User: Which surface does this nanobody cover on its target, a lipocalin-like domain-containing protein from Chitinophagaceae?

Target: MKNILLFGFFFCTLAGCKKIIESTQENLVVKAMTDGQWKVTRFKRDTADVTANFAPYLFQFRTDNTVEALNNNAVESKGSWAADAAARTIVSSFNNNAALTLQLLNGTWTITNNSWTFVEAIQTVNGEVRTLRLDK

Starting nanobody: QVQLVESGGGLVQAGGSLRLSCGASGTDFVPDVMGWYRQASGKQRELVASILSNGFTRYADSVKGRFTISRDNAKNTVYLQMNSLKPEDTAVYYCKAILIELTSSDSYWGQGTQVTVSS

This is the structural model for those sequences.
């Protein structure tokens, strides 16, 4: 009976599901980003795959809008970050004295796909398309 | 020493507006993050709004659409425009600033300003 009505639930609650999904995605983005540490598992600059440059790093996002790039469990650089779940964007800013690899994460990223444990994002910097994937 | 001074609090009727200001002194650096927190009597301090030096903002769900955070980096000052105030907005409002170095950061708090919204 409940399973037979799944199509009805989906249709009847589309507006409600959209509002719940939007609110849940806002909460999920903030909660997922700050819960645990993230690894860059894909980074492309146009067609160039530079993922290996990120291999030493883990990232800890904090609710105070700070983010840490960790190398061997030690903070190598701190930066700031913010997310806008409605706009589906994440901004990050590492110091100009940070490693050039970390500075590739600077700017406003558009989230193209996400779950509890991964985020995919894209941005364009001076005509260069950058694609990013983070996993926990 | 970095010091934060809040102003603009007070008593206002429900539906009214207030504008809070917080100036940061004792540093030549623009704080990387500035924000407003509030603490109602008997409750934990909670984020109200924050703003990055590049202008990106974050708001608590309870204040979205009613409150607007802004900053003037030349004056190291952050503002909170509070519209459509409700009695549940009654709290002490604290300014916070975060200065980020390469590997570390320092957080600073103001003394707080009381906002009281009467029904």
């Amino acid at each position: 009976m409940k399973n037979i009505l799944l199509f009805g639930f989906f249709f009847c609650t589309l507006a409600g599901c959209k509002k719940i999904i939007e609110s849940t995605q806002e909460n999920l983005v903030v909660k997922a980003m700050t819960d645990g540490q993230w690894k860059v598992t894909r980074f492309k600059r146009d067609t160039a795959d530079v993922t290996a440059n990120f291999a030493p790093y883990l990232f800890q996002f904090r609710t105070d809008n700070t983010v840490e790039a960790l190398n061997n469990n030690a903070v190598e650089s701190k930066g700031s970050w913010a997310a806008d779940a409605a706009a589906r964007t994440i901004v990050s800013s590492f110091n100009n004295n940070a490693a050039l690899t970390l500075q590739l994460l600077n700017g406003t990223w558009t989230i193209t796909n996400n779950s509890w444990t991964f985020v995919e994002a894209i941005q364009t910097v001076n005509g260069e398309v950058r694609t990013l994937r983070l996993d926990k | 020493q970095v010091q934060l001074v809040e102003s603009g609090g007070g008593l206002v009727q429900a539906g009214g507006s207030l504008r809070l200001s917080c100036g940061a002194s004792g540093t030549d650096f623009v704080p990387d993050v500035m924000g407003w927190y509030r603490q109602a009597s008997g409750k934990q301090r909670e984020l109200v709004a924050s703003i990055l030096s590049n202008g990106f903002t974050r708001y608590a769900d309870s204040v979205k659409g009613r409150f607007t955070i802004s900053r003037d980096n030349a004056k190291n000052t952050v503002y909170l425009q509070m519209n459509s105030l409700k009695p549940e907005d009654t709290a002490v409002y604290y300014c916070k600033a975060i200065l980020i170095e390469l590997t570390s950061s320092d957080s600073y708090w103001g003394q707080g300003t009381q906002v009281t919204v009467s029904s």

Expert: It covers a face of strands, neighbouring loops and part of a helix. CDR2 lies over target N65, S80 to A82 and V91, while CDR3 runs along target K78 to S80. Numbering is sequential along each chain. All structures and binding changes here are computed by a model, not measured.

User: The first round swaps T to R at position 103, in CDR3, where threonine grazes target V75, E76 and K78. Does binding improve?

Expert: No, predicted binding is on a par, so the parent, our best design so far, stays. Arginine also only skims the surface, which probably explains it.

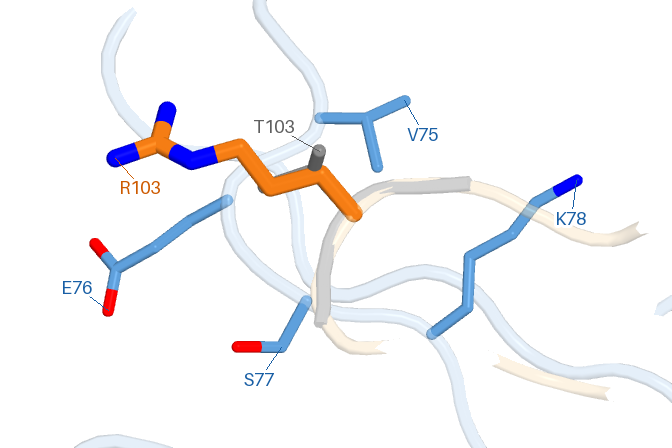
T to R at position 103 near target V75 to K78, with the old side chain gray, the new orange and target residues blue. Each close-up shows one of several predicted models, with close polar atoms joined by dashes; the discussion ignores those that don't recur across predictions.

User: Next come L to V at position 52 and S to L at position 105. L52 rests on target N65 and S80 to A82; S105 hydrogen-bonds to target K78. Is this an improvement?

Expert: No, a large predicted regression. The model cannot place the binder reliably. Valine shortens a hydrophobic contact and leucine removes a hydroxyl, so either could be responsible.

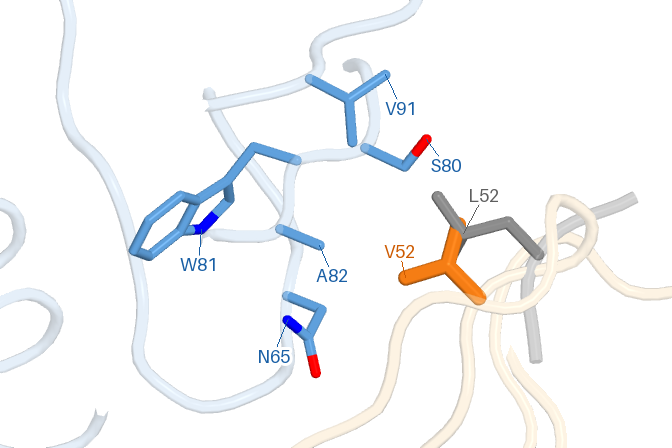
L to V at position 52, with target N65, S80 to A82 and V91.

User: Binder L102 lies against target N97 and A98, with a backbone hydrogen bond to target K78. Should L to Y at position 102 go forward?

Expert: No, it seems to undermine predicted binding severely. The backbone bond and N97 contact survive, but A98 is lost, suggesting the ring fits this loop poorly.

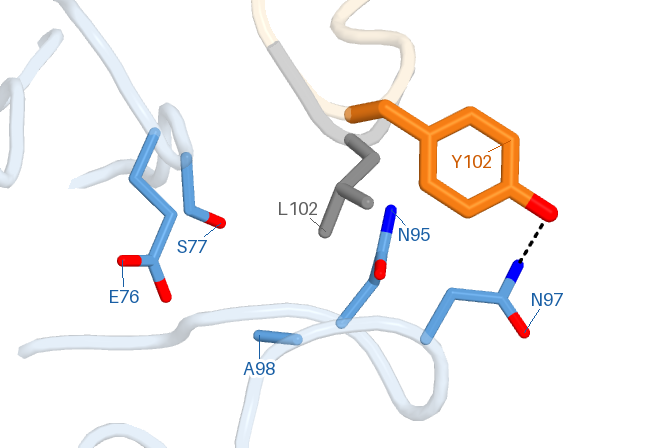
L to Y at position 102, with target N95, N97 and A98.

User: In CDR2, F56 touches target V91 and T108. Any penalty from F to V at position 56?

Expert: None predicted, and no bonus, so the parent stands. Valine keeps V91 and gives up T108, so the ring appears dispensable.

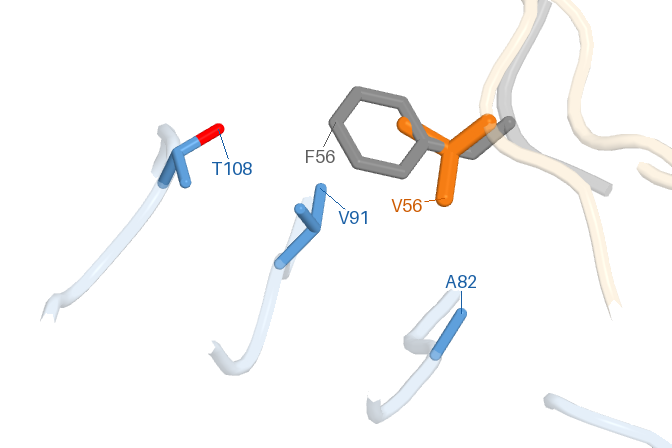
F to V at position 56, with target A82, V91 and T108.

User: Take L to N at position 102 with S to D at position 104. L102 sits on target N97 and A98, and S104 brushes target K78. Is binding better?

Expert: No, predicted binding declines sharply. Asparagine keeps only the backbone bond, and aspartate forms no salt bridge with K78. Lost hydrophobic packing is plausible, but the swaps cannot be separated.

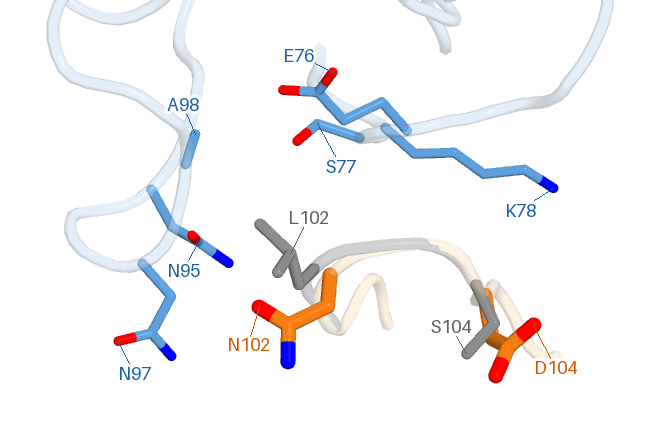
L to N at position 102 and S to D at position 104, with target K78, N97 and A98.

User: CDR3's I98 leans on target D64 and T66. Is I to L at position 98 an improvement?

Expert: No, a predicted regression. Leucine retains only T66, and binder L52 loses target S80. The two side chains match in size, so shape probably matters.

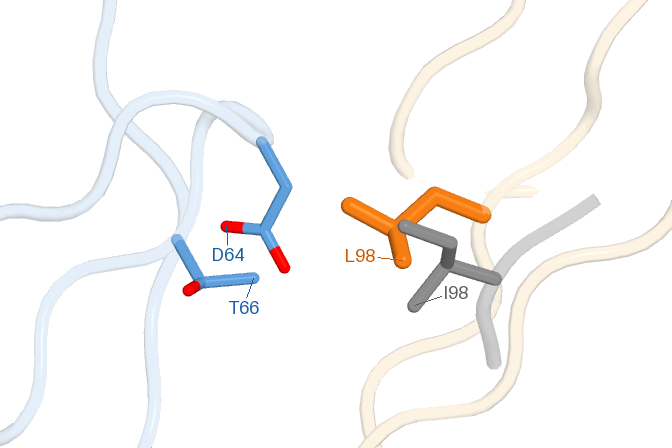
I to L at position 98, with target D64 and T66.

User: Should I to M at position 98 be adopted for those same contacts?

Expert: No, it is expected to weaken binding. Methionine reaches both residues, so contacts alone don't explain this. Isoleucine's stiffer, branched shape may fit better.

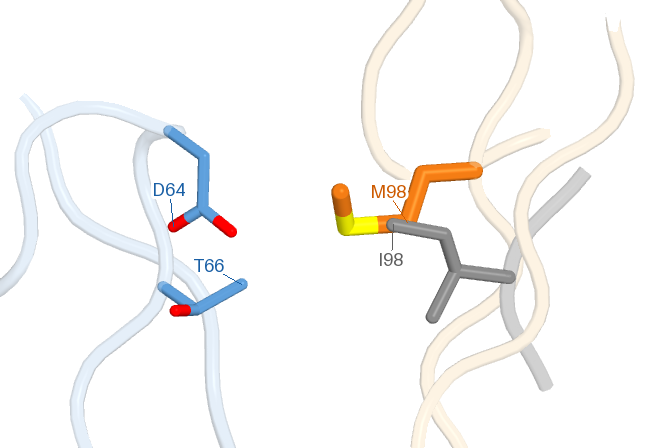
I to M at position 98, with target D64 and T66.

User: Any penalty from L to A at position 102, where leucine meets target N97 and A98?

Expert: Yes, a large predicted penalty, and no dependable binding pose emerges. A methyl group is probably too small to hold that loop.

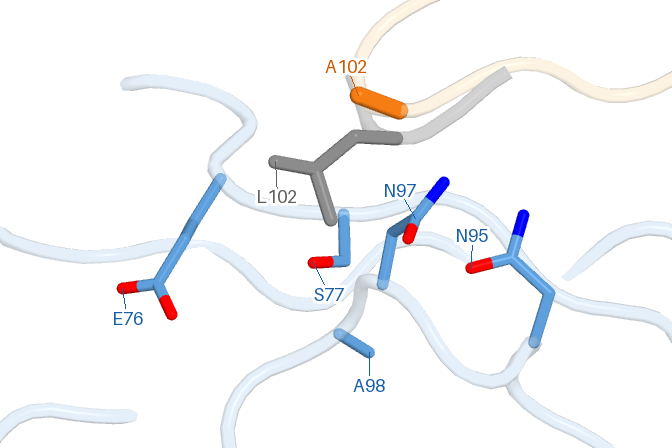
L to A at position 102, with target N95, N97 and A98.

User: Binder I100 covers target K78, G79 and S80. Does I to R at position 100 improve binding?

Expert: No, predicted binding falls steeply, leaving the binder's placement uncertain. A long, positive side chain may be hard to bury here, especially beside K78.

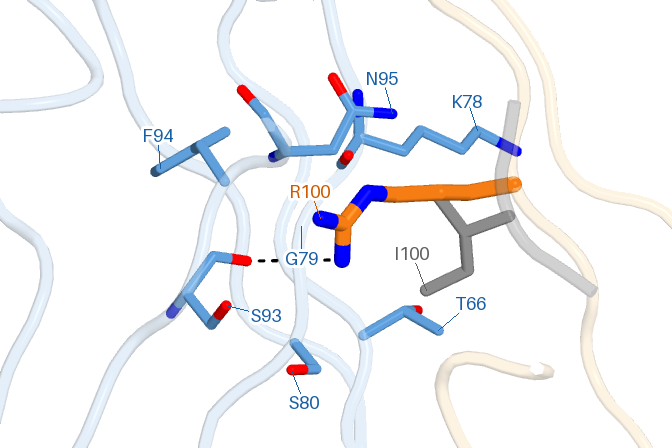
I to R at position 100, with target T66, K78 to S80 and S93.

User: In CDR2, N54 only grazes target V91. Is N to Q at position 54 an improvement?

Expert: Yes, a predicted improvement, and it becomes the parent. Glutamine hydrogen-bonds to target S93, probably because one extra methylene brings its amide within reach. Binder R58 and K64 also gain target V30 and S23, respectively.

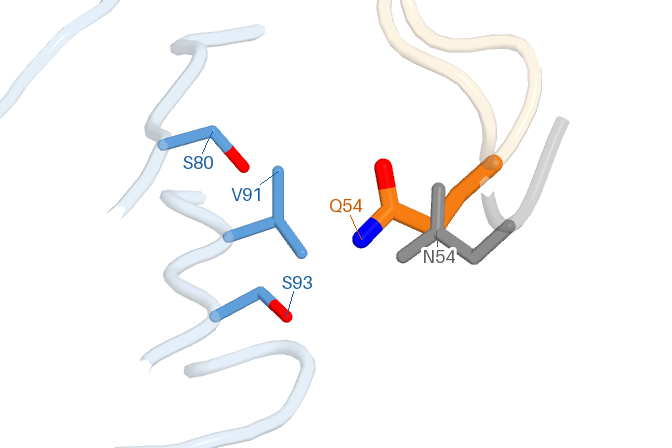
N to Q at position 54, with target S80, V91 and S93.

User: Should L to F at position 102 join it, replacing the leucine on target N97 and A98?

Expert: No, it seems to undermine predicted binding. Like tyrosine, phenylalanine keeps N97 and the backbone bond but loses A98, again suggesting a ring is the wrong shape.

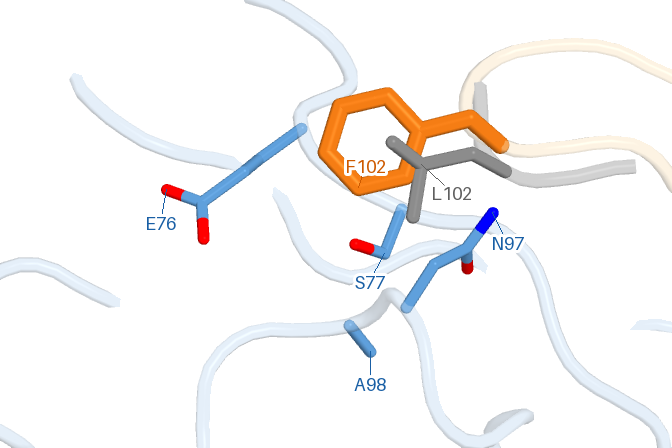
L to F at position 102, with target N97 and A98.

User: Any penalty from L to V at position 102, against that same loop?

Expert: Yes, a predicted penalty. Valine keeps the backbone bond but packs against neither N97 nor A98. It is hydrophobic, but apparently too short.

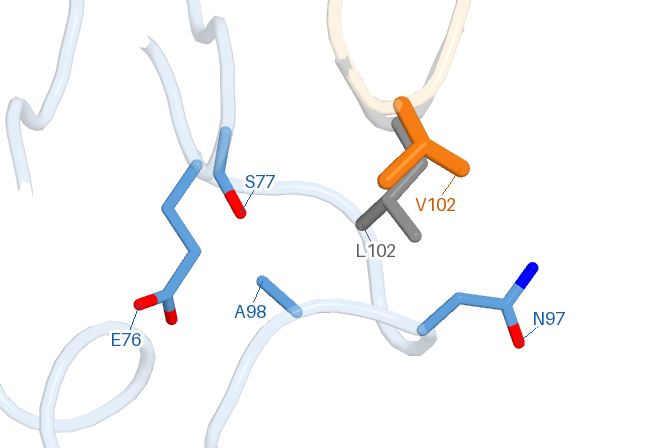
L to V at position 102, with target N97 and A98.

User: In this parent, F56 rests on target V91. Does F to Y at position 56 improve binding?

Expert: No, predicted binding is on a par, and the parent stays. Tyrosine keeps V91, and its hydroxyl appears to find no partner.

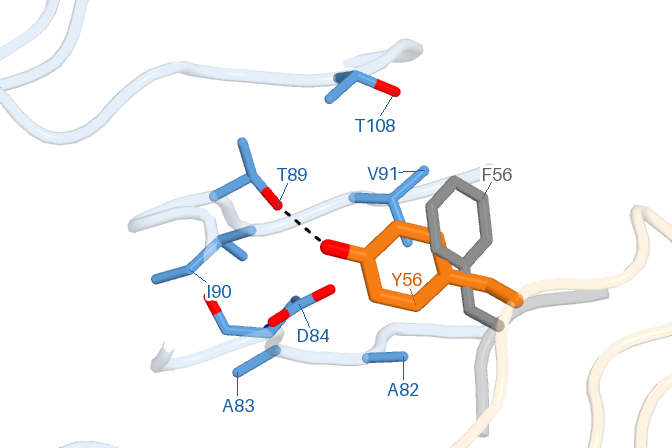
F to Y at position 56, with target A82 to D84, V91 and T108.

User: Now pair L to I at position 52 with T to R at position 103. L52 contacts target N65 and S80 to A82; T103 skims target V75 to K78. An improvement?

Expert: Yes, a predicted improvement, and both enter the parent. Isoleucine keeps N65 and A82, binder F56 gains A82, and arginine stays peripheral. Arginine alone was neutral earlier, which hints at better CDR2 packing, but the isoleucine swap is never tested alone.

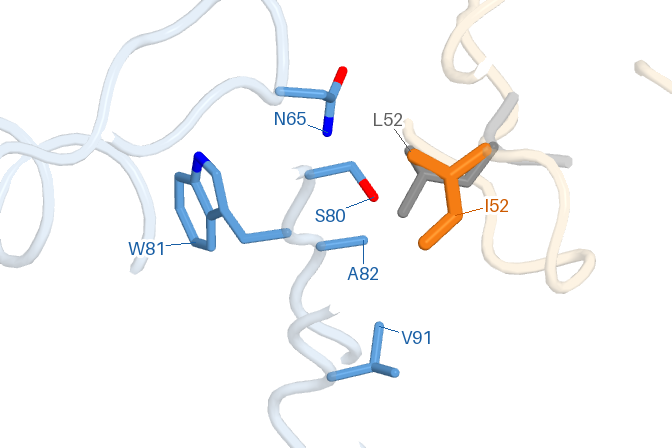
L to I at position 52, with target N65, S80 to A82 and V91.

User: F56 now touches target A82 and V91. Should F to V at position 56 go in here?

Expert: Yes, it seems to boost predicted binding and gives a new parent. Valine keeps both contacts, so they don't explain the gain. This swap was neutral before, so the smaller side chain may suit its changed neighbours, binder I52 and Q54.

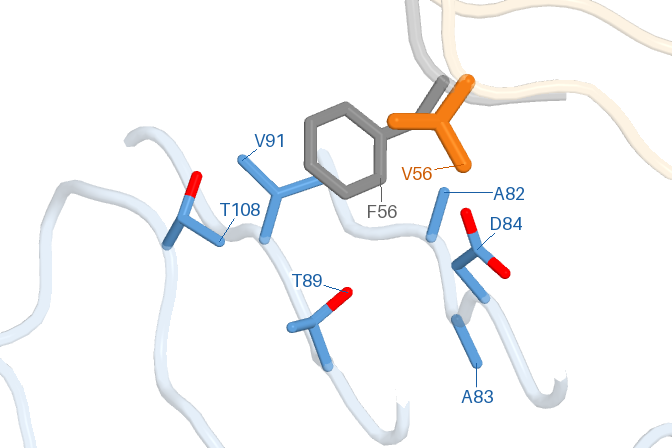
F to V at position 56, with target A82, V91 and T108.

User: CDR2's T57 makes only glancing contact with target E26 and A83. Any penalty from T to S at position 57?

Expert: None predicted, and no bonus either, so the parent is unchanged. Serine is equally marginal, suggesting threonine's methyl contributes little.

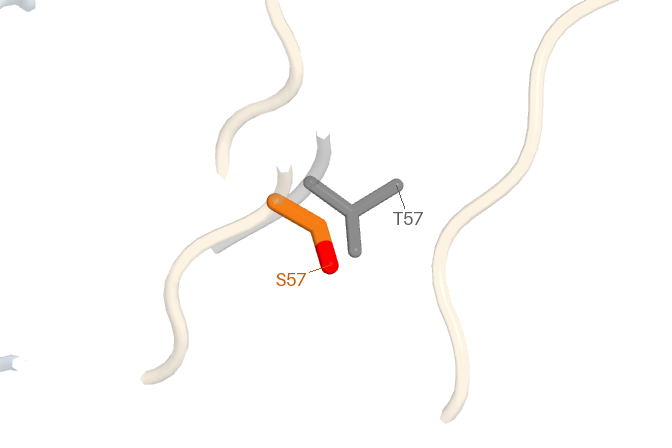
T to S at position 57, with no target residue close enough to draw.

User: Consider I to T at position 98 with L to F at position 102. I98 contacts target D64 and T66, and L102 target N97 and A98. Does binding improve?

Expert: No, predicted binding declines. Threonine merely brushes T66, and phenylalanine again misses A98. Phenylalanine alone was unfavorable earlier, so threonine's share is unclear.

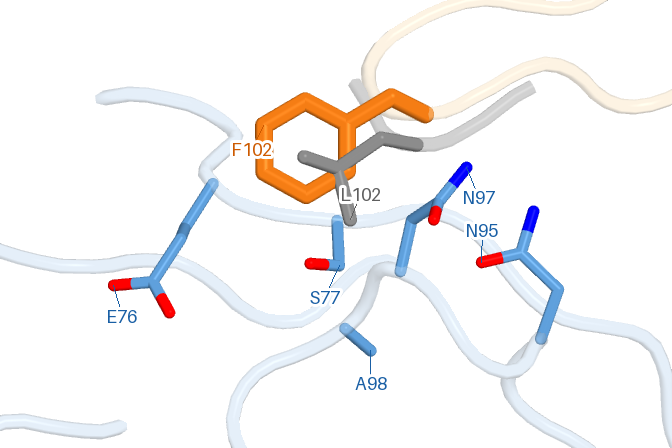
L to F at position 102, with target N95, N97 and A98.

User: Which design is best overall?

Expert: The one with L to I at position 52, N to Q at position 54, F to V at position 56 and T to R at position 103. Its predicted binding is far better than the start's, with a confidently modelled interface.

Final nanobody: QVQLVESGGGLVQAGGSLRLSCGASGTDFVPDVMGWYRQASGKQRELVASIISQGVTRYADSVKGRFTISRDNAKNTVYLQMNSLKPEDTAVYYCKAILIELRSSDSYWGQGTQVTVSS

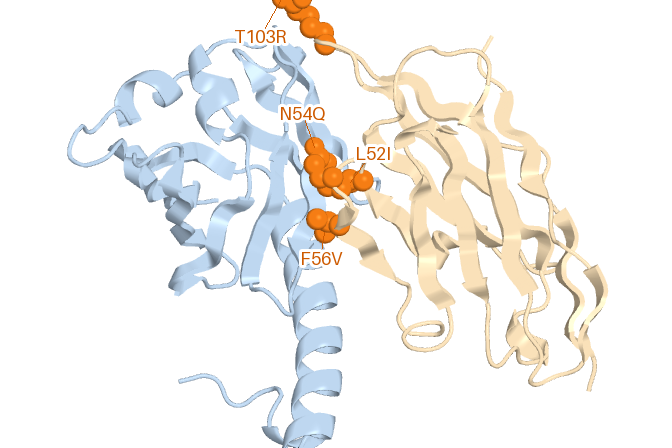
The final complex, with the target pale blue, the binder pale orange and side chains that differ from the start as orange spheres.

User: What does this target want from a binder?

Expert: The predictions favor closely fitting aliphatic side chains in CDR3: I98 on target D64 and T66, I100 on target K78 to S80, and L102 on target N97 and A98, its backbone bonded to K78. In CDR2 they favor I52 and V56 together over target A82 and V91. They also favor glutamine at position 54, whose amide can reach target S93, though that bond is not among the final model's main contacts.

Polar contacts surround this core, none tested alone: binder S50 with target N65, R58 with target T63's backbone, D61 with target S23 and N27, K64 with target E26, and S105 with target K78. Binder positions 57 and 103 look tolerant.

The predictions argue against rings or shorter side chains at binder position 102, arginine at 100, leucine or methionine at 98, and valine at 52 combined with leucine at 105.